Client: The target is a nuclear transport factor 2 family protein from Amycolatopsis: MPAADAAHAYIDALLSHDASAVPLAADAHRVENGLPTGSSGADIRWQLENGPQYRVIDAIRDVTVTTDGDQADAHYLLDAGVLGVDLATTEITEHFDVRGGEIHYIEATITPVF
The starting nanobody is: QVQLQESGGGLVQAGGSLRLSCAVSGIPFPPEIMYWYRQAPGKQRELVAIISLRGVTIYADSAKGRFTISRDNTKNTVYLQMDNLKPEDTAVYYCNADLLLRFYWGQGTQVTVSS

Predicted starting complex, target first:
């Protein structure tokens, strides 16, 4: 899977909670704001499908993805809400290391939008 | 690391009041969304109230008109003022925070309302 398509598949799963199309390698790992938050492809897939923190996501906006070979860099806004009420927005800068058509590394910087 | 500590629970007579506090520590900035949940014996944990960083509030029907959620972002503390308490409000009350797309839970504080 091309790096841009892999990045979009991951971002789509944040909202759909269906990670079946996300090309996660078995050894994939994820770091968010410097903290290790995903230890394997299976762990990250399970979190995308079942994590309660993703169930509050209402919308993903202003997605841009750029690529350089096997790497993709995404920027987007993520709106969170409950019961149809918007409560928060965050800005995501996210790097994907995609080798052999599979995601091996994800690094995110997550910043509140005031 | 990130810790949520509830306090202010206890035993109170029906019609009385309690103020619960949840102090959040180990964070780089105030959590975007703060929640109060409660769980009575033998029941599912249920939402009580929500407050956003900007002060937008949501209440469960059982809490409307009696409970008030508020926050002090300078102290990283959220409060639940509970007035006109009823025996049905007896539960363990849990604080929950959404910070950078991760949920953090406190250990809970017991509220017991006697008739």
């Amino acid at each position: 899977m091309p790096a841009a398509d892999a990045a979009h598949a991951y971002i789509d799963a944040l909202l759909s909670h269906d990670a079946s199309a996300v090309p996660l390698a078995a050894d994939a790992h994820r770091v968010e704001n410097g903290l290790p938050t995903g230890s394997s492809g299976a762990d990250i897939r399970w979190q995308l499908e079942n994590g309660p923190q993703y169930r509050v996501i209402d919308a993903i906006r202003d997605v841009t993805v750029t690529t350089d070979g096997d790497q993709a860099d995404a920027h987007y806004l993520l709106d969170a809400g409950v019961l149809g009420v918007d409560l928060a927005t965050t800005e995501i800068t996210e790097h994907f290391d995609v080798r052999g058509g599979e995601i091996h590394y994800i690094e995110a910087t997550i910043t509140p939008v005031f | 690391q990130v810790q949520l500590q509830e306090s202010g629970g206890g035993l109170v007579q029906a019609g009385g009041s309690l103020r619960l506090s949840c102090a959040v520590s180990g964070i780089p900035f105030p959590p975007e969304i703060m929640y109060w949940y409660r769980q009575a014996p033998g029941k599912q944990r249920e939402l009580v109230a929500i407050i956003s960083l900007r002060g937008v509030t949501i209440y469960a029907d059982s809490a409307k008109g009696r409970f008030t959620i508020s926050r002090d972002n300078t102290k990283n503390t959220v409060y639940l003022q509970m007035d006109n308490l009823k025996p049905e409000d007896t539960a363990v009350y849990y604080c929950n925070a959404d910070l950078l797309l991760r949920f953090y839970w406190g250990q809970g504080t017991q509220v017991t309302v006697s008739s």
All structures and outcomes here are computed predictions, not measurements.

Numbering each chain sequentially, what do Phe29→Trp, Leu53→Gly and Asp98→Glu do to the nanobody?

Consultant: Phe29 in CDR1 rests on target Pro112, Leu53 in CDR2 on Phe114, and Asp98 in CDR3 grazes Val56. Predicted binding is weaker. Neither Trp29 nor Gly53 holds a steady contact, so two lost hydrophobic contacts may be responsible.

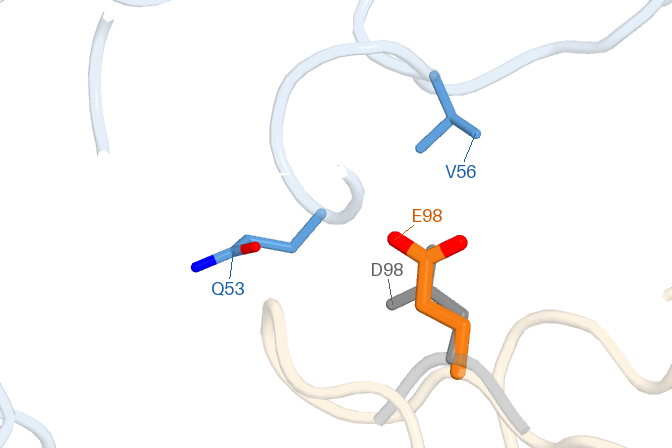
Asp98→Glu near target Gln53 and Val56, with the old side chain gray, the new orange and target residues blue. The close-ups each come from a single predicted structure, whose polar contacts are dashed; the text follows the consensus of the predictions, so the two can differ.

Client: And Ser52→Ile, Arg54→Lys, Leu100→Asn and Arg102→Gln?

Consultant: In CDR2, Ser52 meets target Leu87 and Arg54 has no steady partner; CDR3's Leu100 and Arg102 meet target Ile110 and Thr37. Predicted binding is far weaker than the start's. No reliable placement emerges, leaving the cause open.

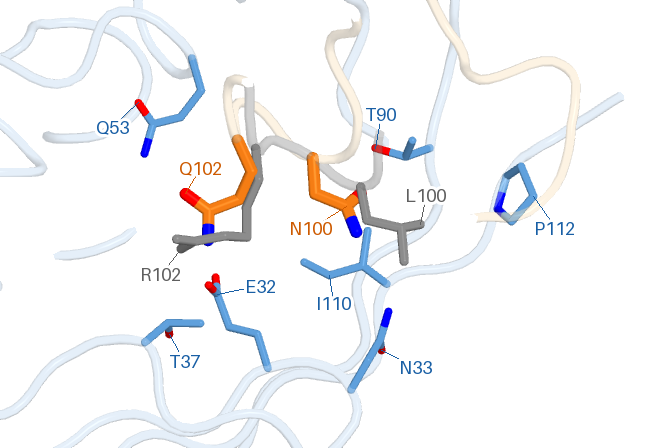
Arg102→Gln and Leu100→Asn, overlaid on the earlier pose, near target Thr37 and Ile110.

Client: What about Ser52→Leu alone?

Consultant: This enlarges the serine against target Leu87 and is predicted to be very damaging. The nanobody's position becomes uncertain, perhaps because a bulky side chain cannot fit there.

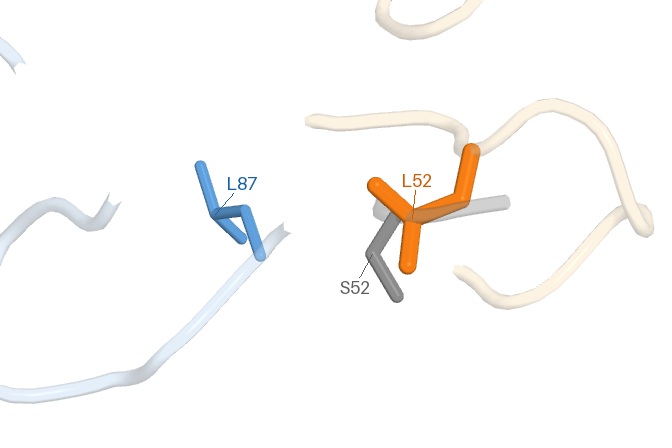
Ser52→Leu beside target Leu87.

Client: How do Tyr35→Trp, Ser52→Ala, Leu53→Gln and Phe103→Ser fare?

Consultant: CDR1's Tyr35 brushes target Val56 and Val82, Ser52 and Leu53 meet target Leu87 and Phe114, and CDR3's Phe103 covers target Pro52 and Gln53. Predicted binding is much weaker. The first three positions keep their partners, but Ser103 loses contact, making the missing ring one suspect.

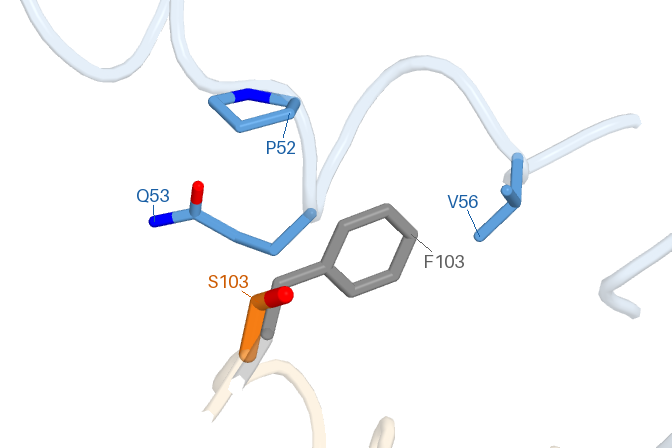
Phe103→Ser near target Pro52, Gln53 and Val56.

Client: What of Phe29→Tyr, Glu32→Ile and Val56→Ile?

Consultant: These CDR1 and CDR2 residues touch target Pro112, Ala88 and Leu87, respectively. Predicted binding is stronger, and this becomes the running best. Those contacts persist, Ile32 adds target Thr90, and binder Ser52 and Arg54 hydrogen-bond to the target backbone at Leu87 and Val113. Isoleucine plausibly suits this nonpolar patch better than glutamate, though no substitution is isolated.

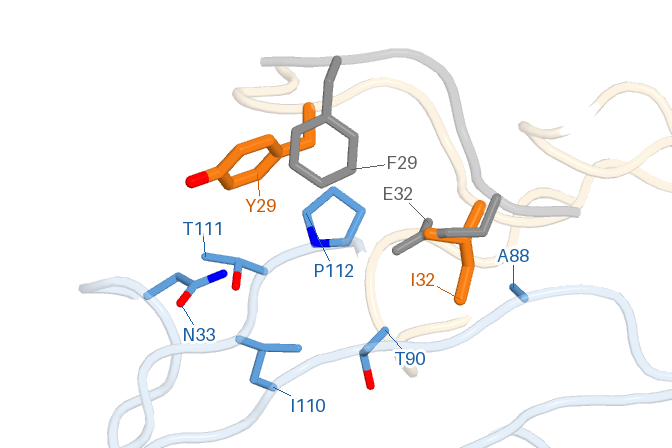
Glu32→Ile and Phe29→Tyr near target Ala88, Thr90 and Pro112.

Client: From there, Ile32→Lys, Ser52→Gly, Leu53→Ala and Phe103→Leu?

Consultant: Ile32 touches target Ala88 and Thr90, Ser52 bonds to Leu87, Leu53 meets Phe114, and Phe103 covers Pro52 and Gln53. The set is predicted to be highly damaging. Lys32 and Ala53 make new hydrogen bonds, but those of binder positions 52 and 54 vanish. Smaller side chains may also fit more loosely.

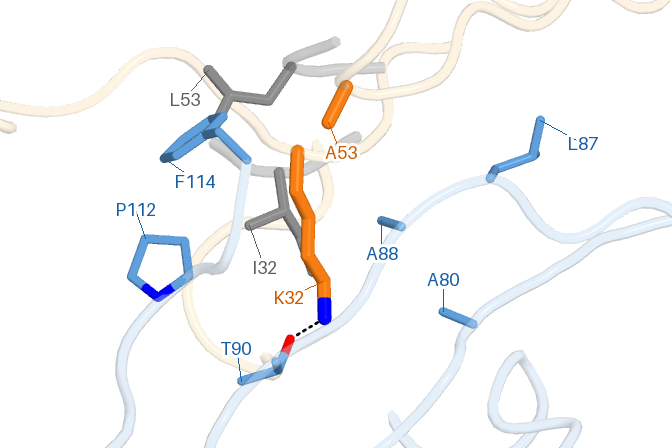
Ile32→Lys and Leu53→Ala near target Leu87, Thr90 and Phe114.

Client: And Leu100→Gly by itself?

Consultant: Leu100 lies against target Ile110 and Pro112. Removing its side chain is predicted to be advantageous, giving a new running best. Gly100 hardly touches the target, but binder Leu101 gains target Tyr54 and binder Tyr29 hydrogen-bonds to target Asn33. Glycine may let CDR3 settle more comfortably.

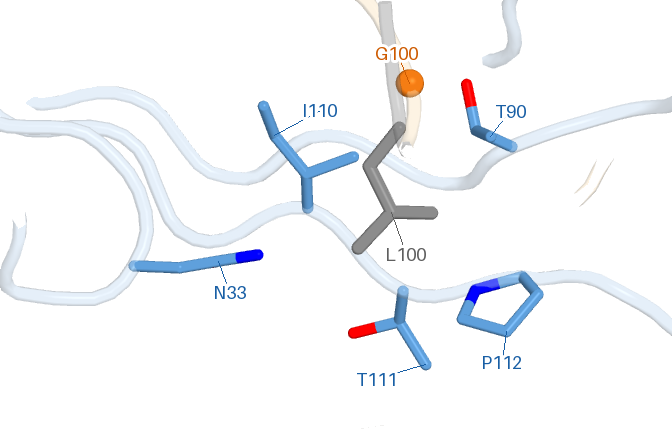
Leu100→Gly near target Ile110 and Pro112.

Client: What happens with Arg54→Met, Ile58→Leu, Leu101→His and Arg102→Trp?

Consultant: Arg54 skims target Phe114 and residues 87–89, while CDR2's Ile58 spans target Val82, Val85 and Leu87. Leu101 nestles among target Tyr54, Ile57, Leu78 and Ile110, and Arg102 bonds to the Thr37 backbone. Predicted binding is far weaker, with no dependable docking. Polar histidine in that hydrophobic cluster is one possible cause.

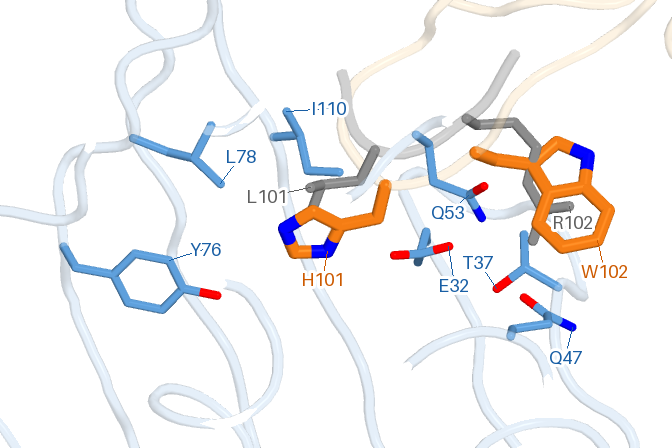
Leu101→His and Arg102→Trp near target Thr37, Leu78 and Ile110.

Client: How about Tyr29→Asp, Tyr35→Asn, Ile50→Leu and Leu53→Ile?

Consultant: Tyr29 engages target Asn33 and Pro112, Tyr35 grazes Val56 and Val82, CDR2's Ile50 meets Val82, and Leu53 meets Phe114. The variant is predicted to be tolerated, with little change, and the running best stays. Leu50 adds target Leu87 and Ile53 adds Pro112, perhaps offsetting Tyr29's lost hydrogen bond.

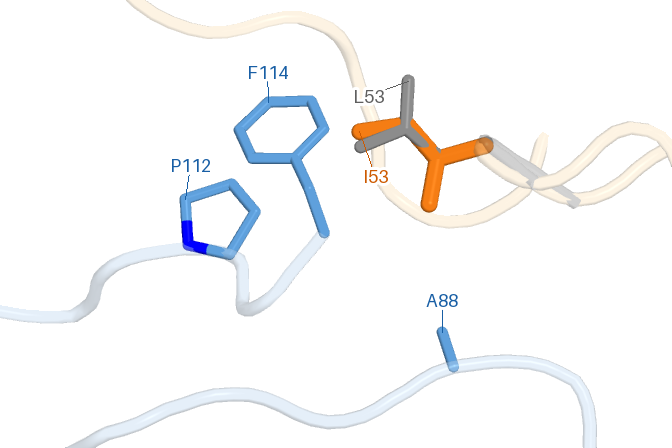
Leu53→Ile near target Pro112 and Phe114.

Client: And Gly100→Phe, Arg102→His and Phe103→Ile?

Consultant: Gly100 skims target Thr90 and Ile110, Arg102 holds Thr37, and Phe103 covers Pro52, Gln53 and Val56. Here predicted binding is weaker. Phe100 reaches target Ile57 and Leu78, but His102 loses Thr37, Ile103 loses Val56, and CDR1 leaves Ala88. The added bulk may displace the loops.

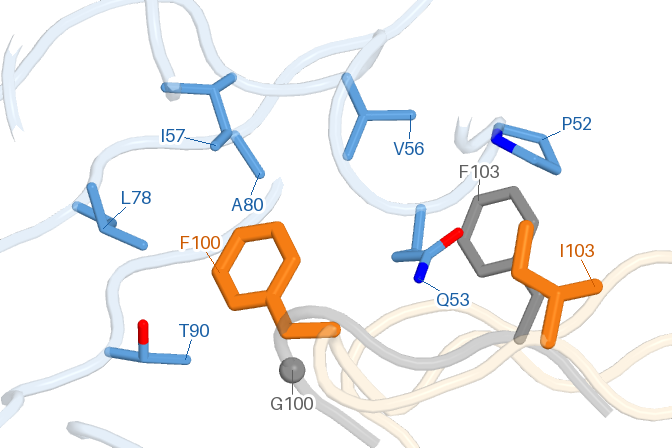
Gly100→Phe and Phe103→Ile near target Pro52, Ile57 and Leu78.

Client: What does Ile58→Val do alone?

Consultant: Ile58 bridges target Val82, Val85 and Leu87. Shortening it is predicted to be damaging. Valine keeps only Val85, apparently reaching too little of this hydrophobic patch, even though binder Ile50 picks up Leu87.

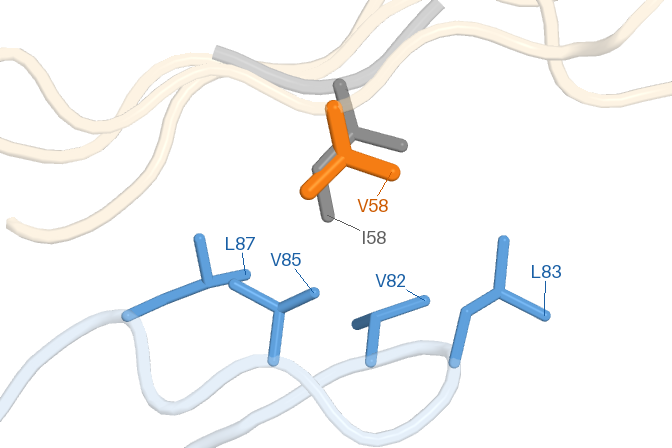
Ile58→Val near target Val82, Val85 and Leu87.

Client: And Ser52→Asp?

Consultant: Ser52 touches target Leu87 and hydrogen-bonds to its backbone. With aspartate, predicted binding is much weaker. The bond moves to target Ala88's backbone, and binder Ile33 loses Ala88. This snug site probably accommodates a charge poorly.

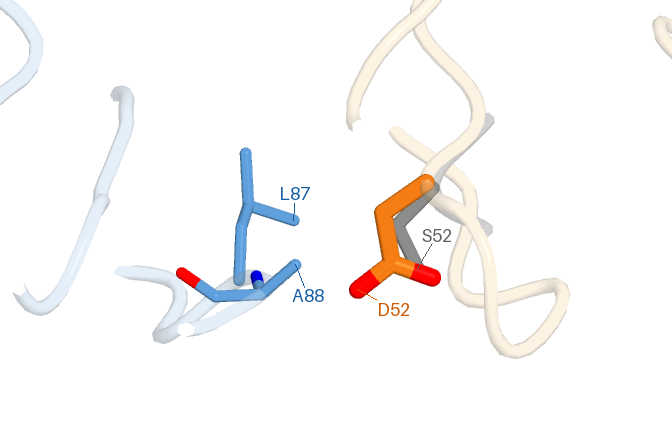
Ser52→Asp beside target Leu87 and Ala88.

Client: What about Tyr35→Met, Arg54→Lys, Ile58→Asp and Arg102→Pro?

Consultant: Tyr35 and Arg54 make only glancing contacts, Ile58 covers the target's Val85 patch, and Arg102 bonds to target Thr37. Together they are predicted to be severely damaging. Pro102 touches target Glu32, Leu35, Thr37 and Ile110 but loses the bond. Asp58 scarcely reaches its patch, where a carboxylate is likely unwelcome.

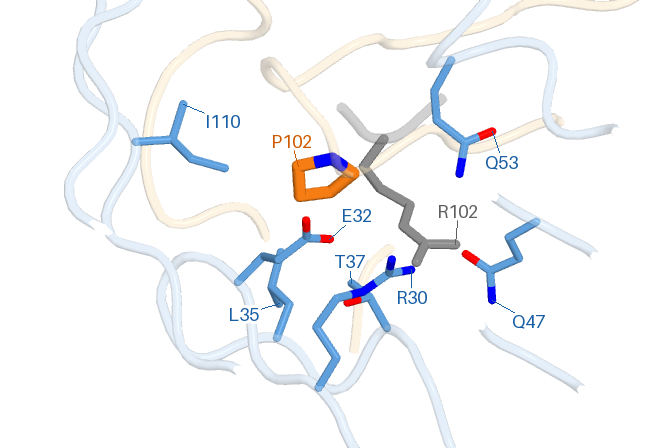
Arg102→Pro near target Glu32, Leu35, Thr37 and Ile110.

Client: How do Ile58→Val, Asp98→Leu, Leu99→Gly and Arg102→Tyr fare?

Consultant: Ile58 covers that same patch, Asp98 and Leu99 brush target Val56 and Ile110, and Arg102 holds target Thr37 near the like-charged Arg30. Predicted binding is stronger, so all four enter the running best. Tyr102 keeps Thr37 without the positive charge, and framework Val2 gains target Leu35. Since Val58 alone is unfavorable, the gain probably comes from CDR3, perhaps through reduced repulsion or added flexibility.

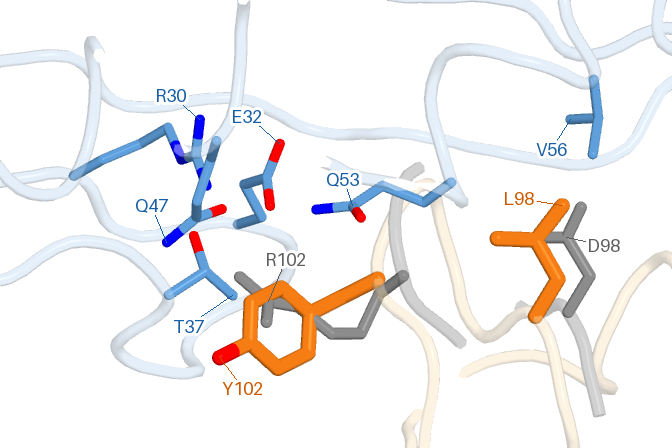
Arg102→Tyr and Asp98→Leu near target Arg30, Thr37 and Val56.

Client: And Ile56→Leu, Gly100→Ala and Tyr102→Phe?

Consultant: Ile56 rests on target Leu87, Gly100 grazes Asn33 and Ile110, and Tyr102 meets Thr37. Predicted binding is far weaker, and no convincing complex forms. The earlier contacts don't explain why such conservative substitutions cost so much.

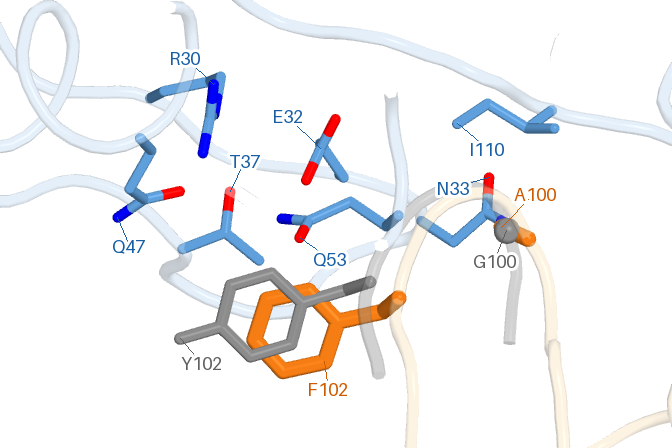
Tyr102→Phe and Gly100→Ala near target Asn33, Thr37 and Ile110.

Client: What of Pro28→Lys, Leu101→Phe and Tyr104→Glu?

Consultant: CDR1's Pro28 touches target Asn33, Leu101 meets Leu78 and Ile110, and CDR3's Tyr104 skims Leu35 and Thr37. The combination is predicted to be very damaging. Phe101 gains contacts, including target Tyr54, but neither new charged residue engages. CDR1 loses target Thr111 and a Pro112 contact, suggesting a shifted fit.

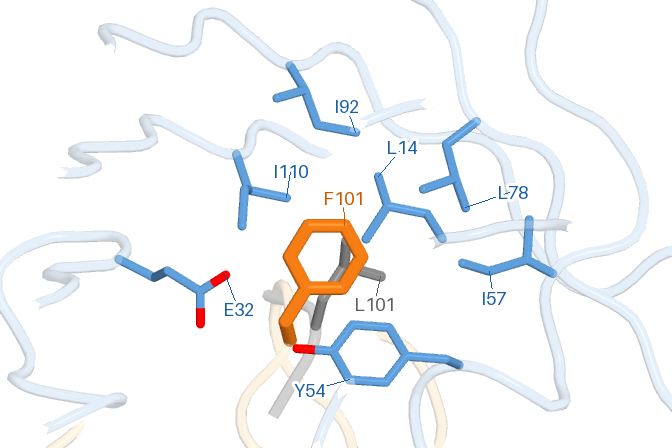
Leu101→Phe near target Tyr54, Leu78 and Ile110.

Client: And Ile32→Thr, Gly100→Gln, Tyr102→Leu and Phe103→Tyr?

Consultant: Ile32 lies on target Ala88 and Pro112, Gly100 grazes Ile110, Tyr102 meets Thr37, and Phe103 covers Pro52 and Gln53. Predicted binding is much weaker. CDR3 keeps its main partners, but Thr32 makes only faint contact and binder Tyr29 loses target Asn33 and Thr111. A loosened CDR1 may be responsible.

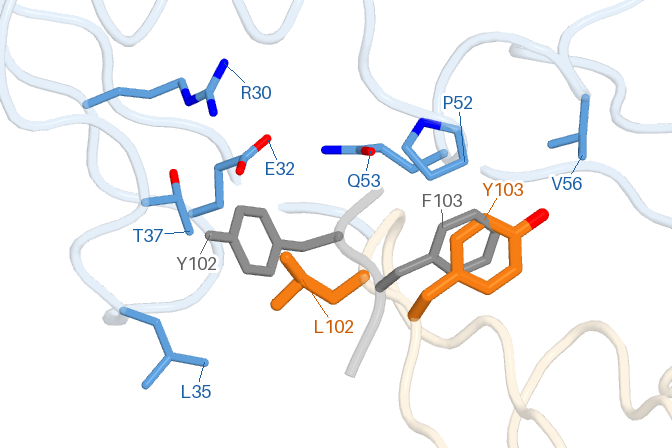
Tyr102→Leu and Phe103→Tyr near target Thr37, Pro52 and Gln53.

Client: Which design comes out best?

Consultant: The one carrying Phe29→Tyr, Glu32→Ile, Val56→Ile, Ile58→Val, Asp98→Leu, Leu99→Gly, Leu100→Gly and Arg102→Tyr. Its predicted binding is far stronger than the start's, with a confidently modelled interface: QVQLQESGGGLVQAGGSLRLSCAVSGIPYPPIIMYWYRQAPGKQRELVAIISLRGITVYADSAKGRFTISRDNTKNTVYLQMDNLKPEDTAVYYCNALGGLYFYWGQGTQVTVSS

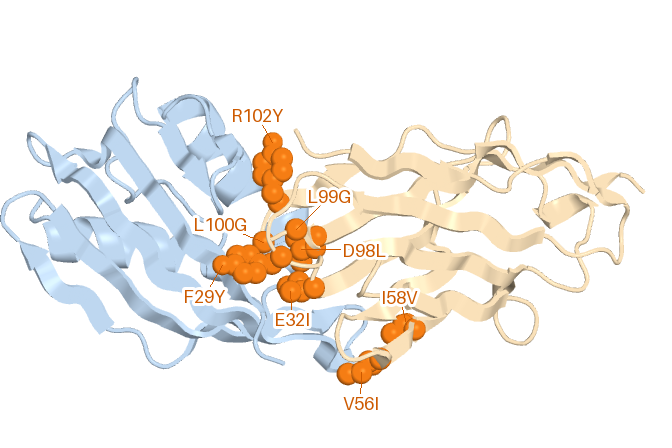
The final complex, target pale blue and binder pale orange, with changed side chains as orange spheres.

Client: So what does this target want?

Consultant: The predictions favor largely hydrophobic contacts from all three loops. In CDR1, Tyr29 and Ile32 cover target Pro112 and Ala88. In CDR2, aliphatic residues at 50, 53, 56 and 58 cover target Val82, Val85, Leu87 and Phe114, while Ser52 and Arg54 hydrogen-bond to the target backbone. In CDR3, they favor flexible glycine at 100, Leu101 against target Leu78 and Ile110, uncharged Tyr102 on Thr37, and Phe103 over Pro52 and Gln53.

They disfavor bulk or charge at binder position 52, leucine at 100, and shortening Ile58 on its own. Polar residues at 32, 58, 101 or 103 also look risky, though that evidence comes only from combined substitutions.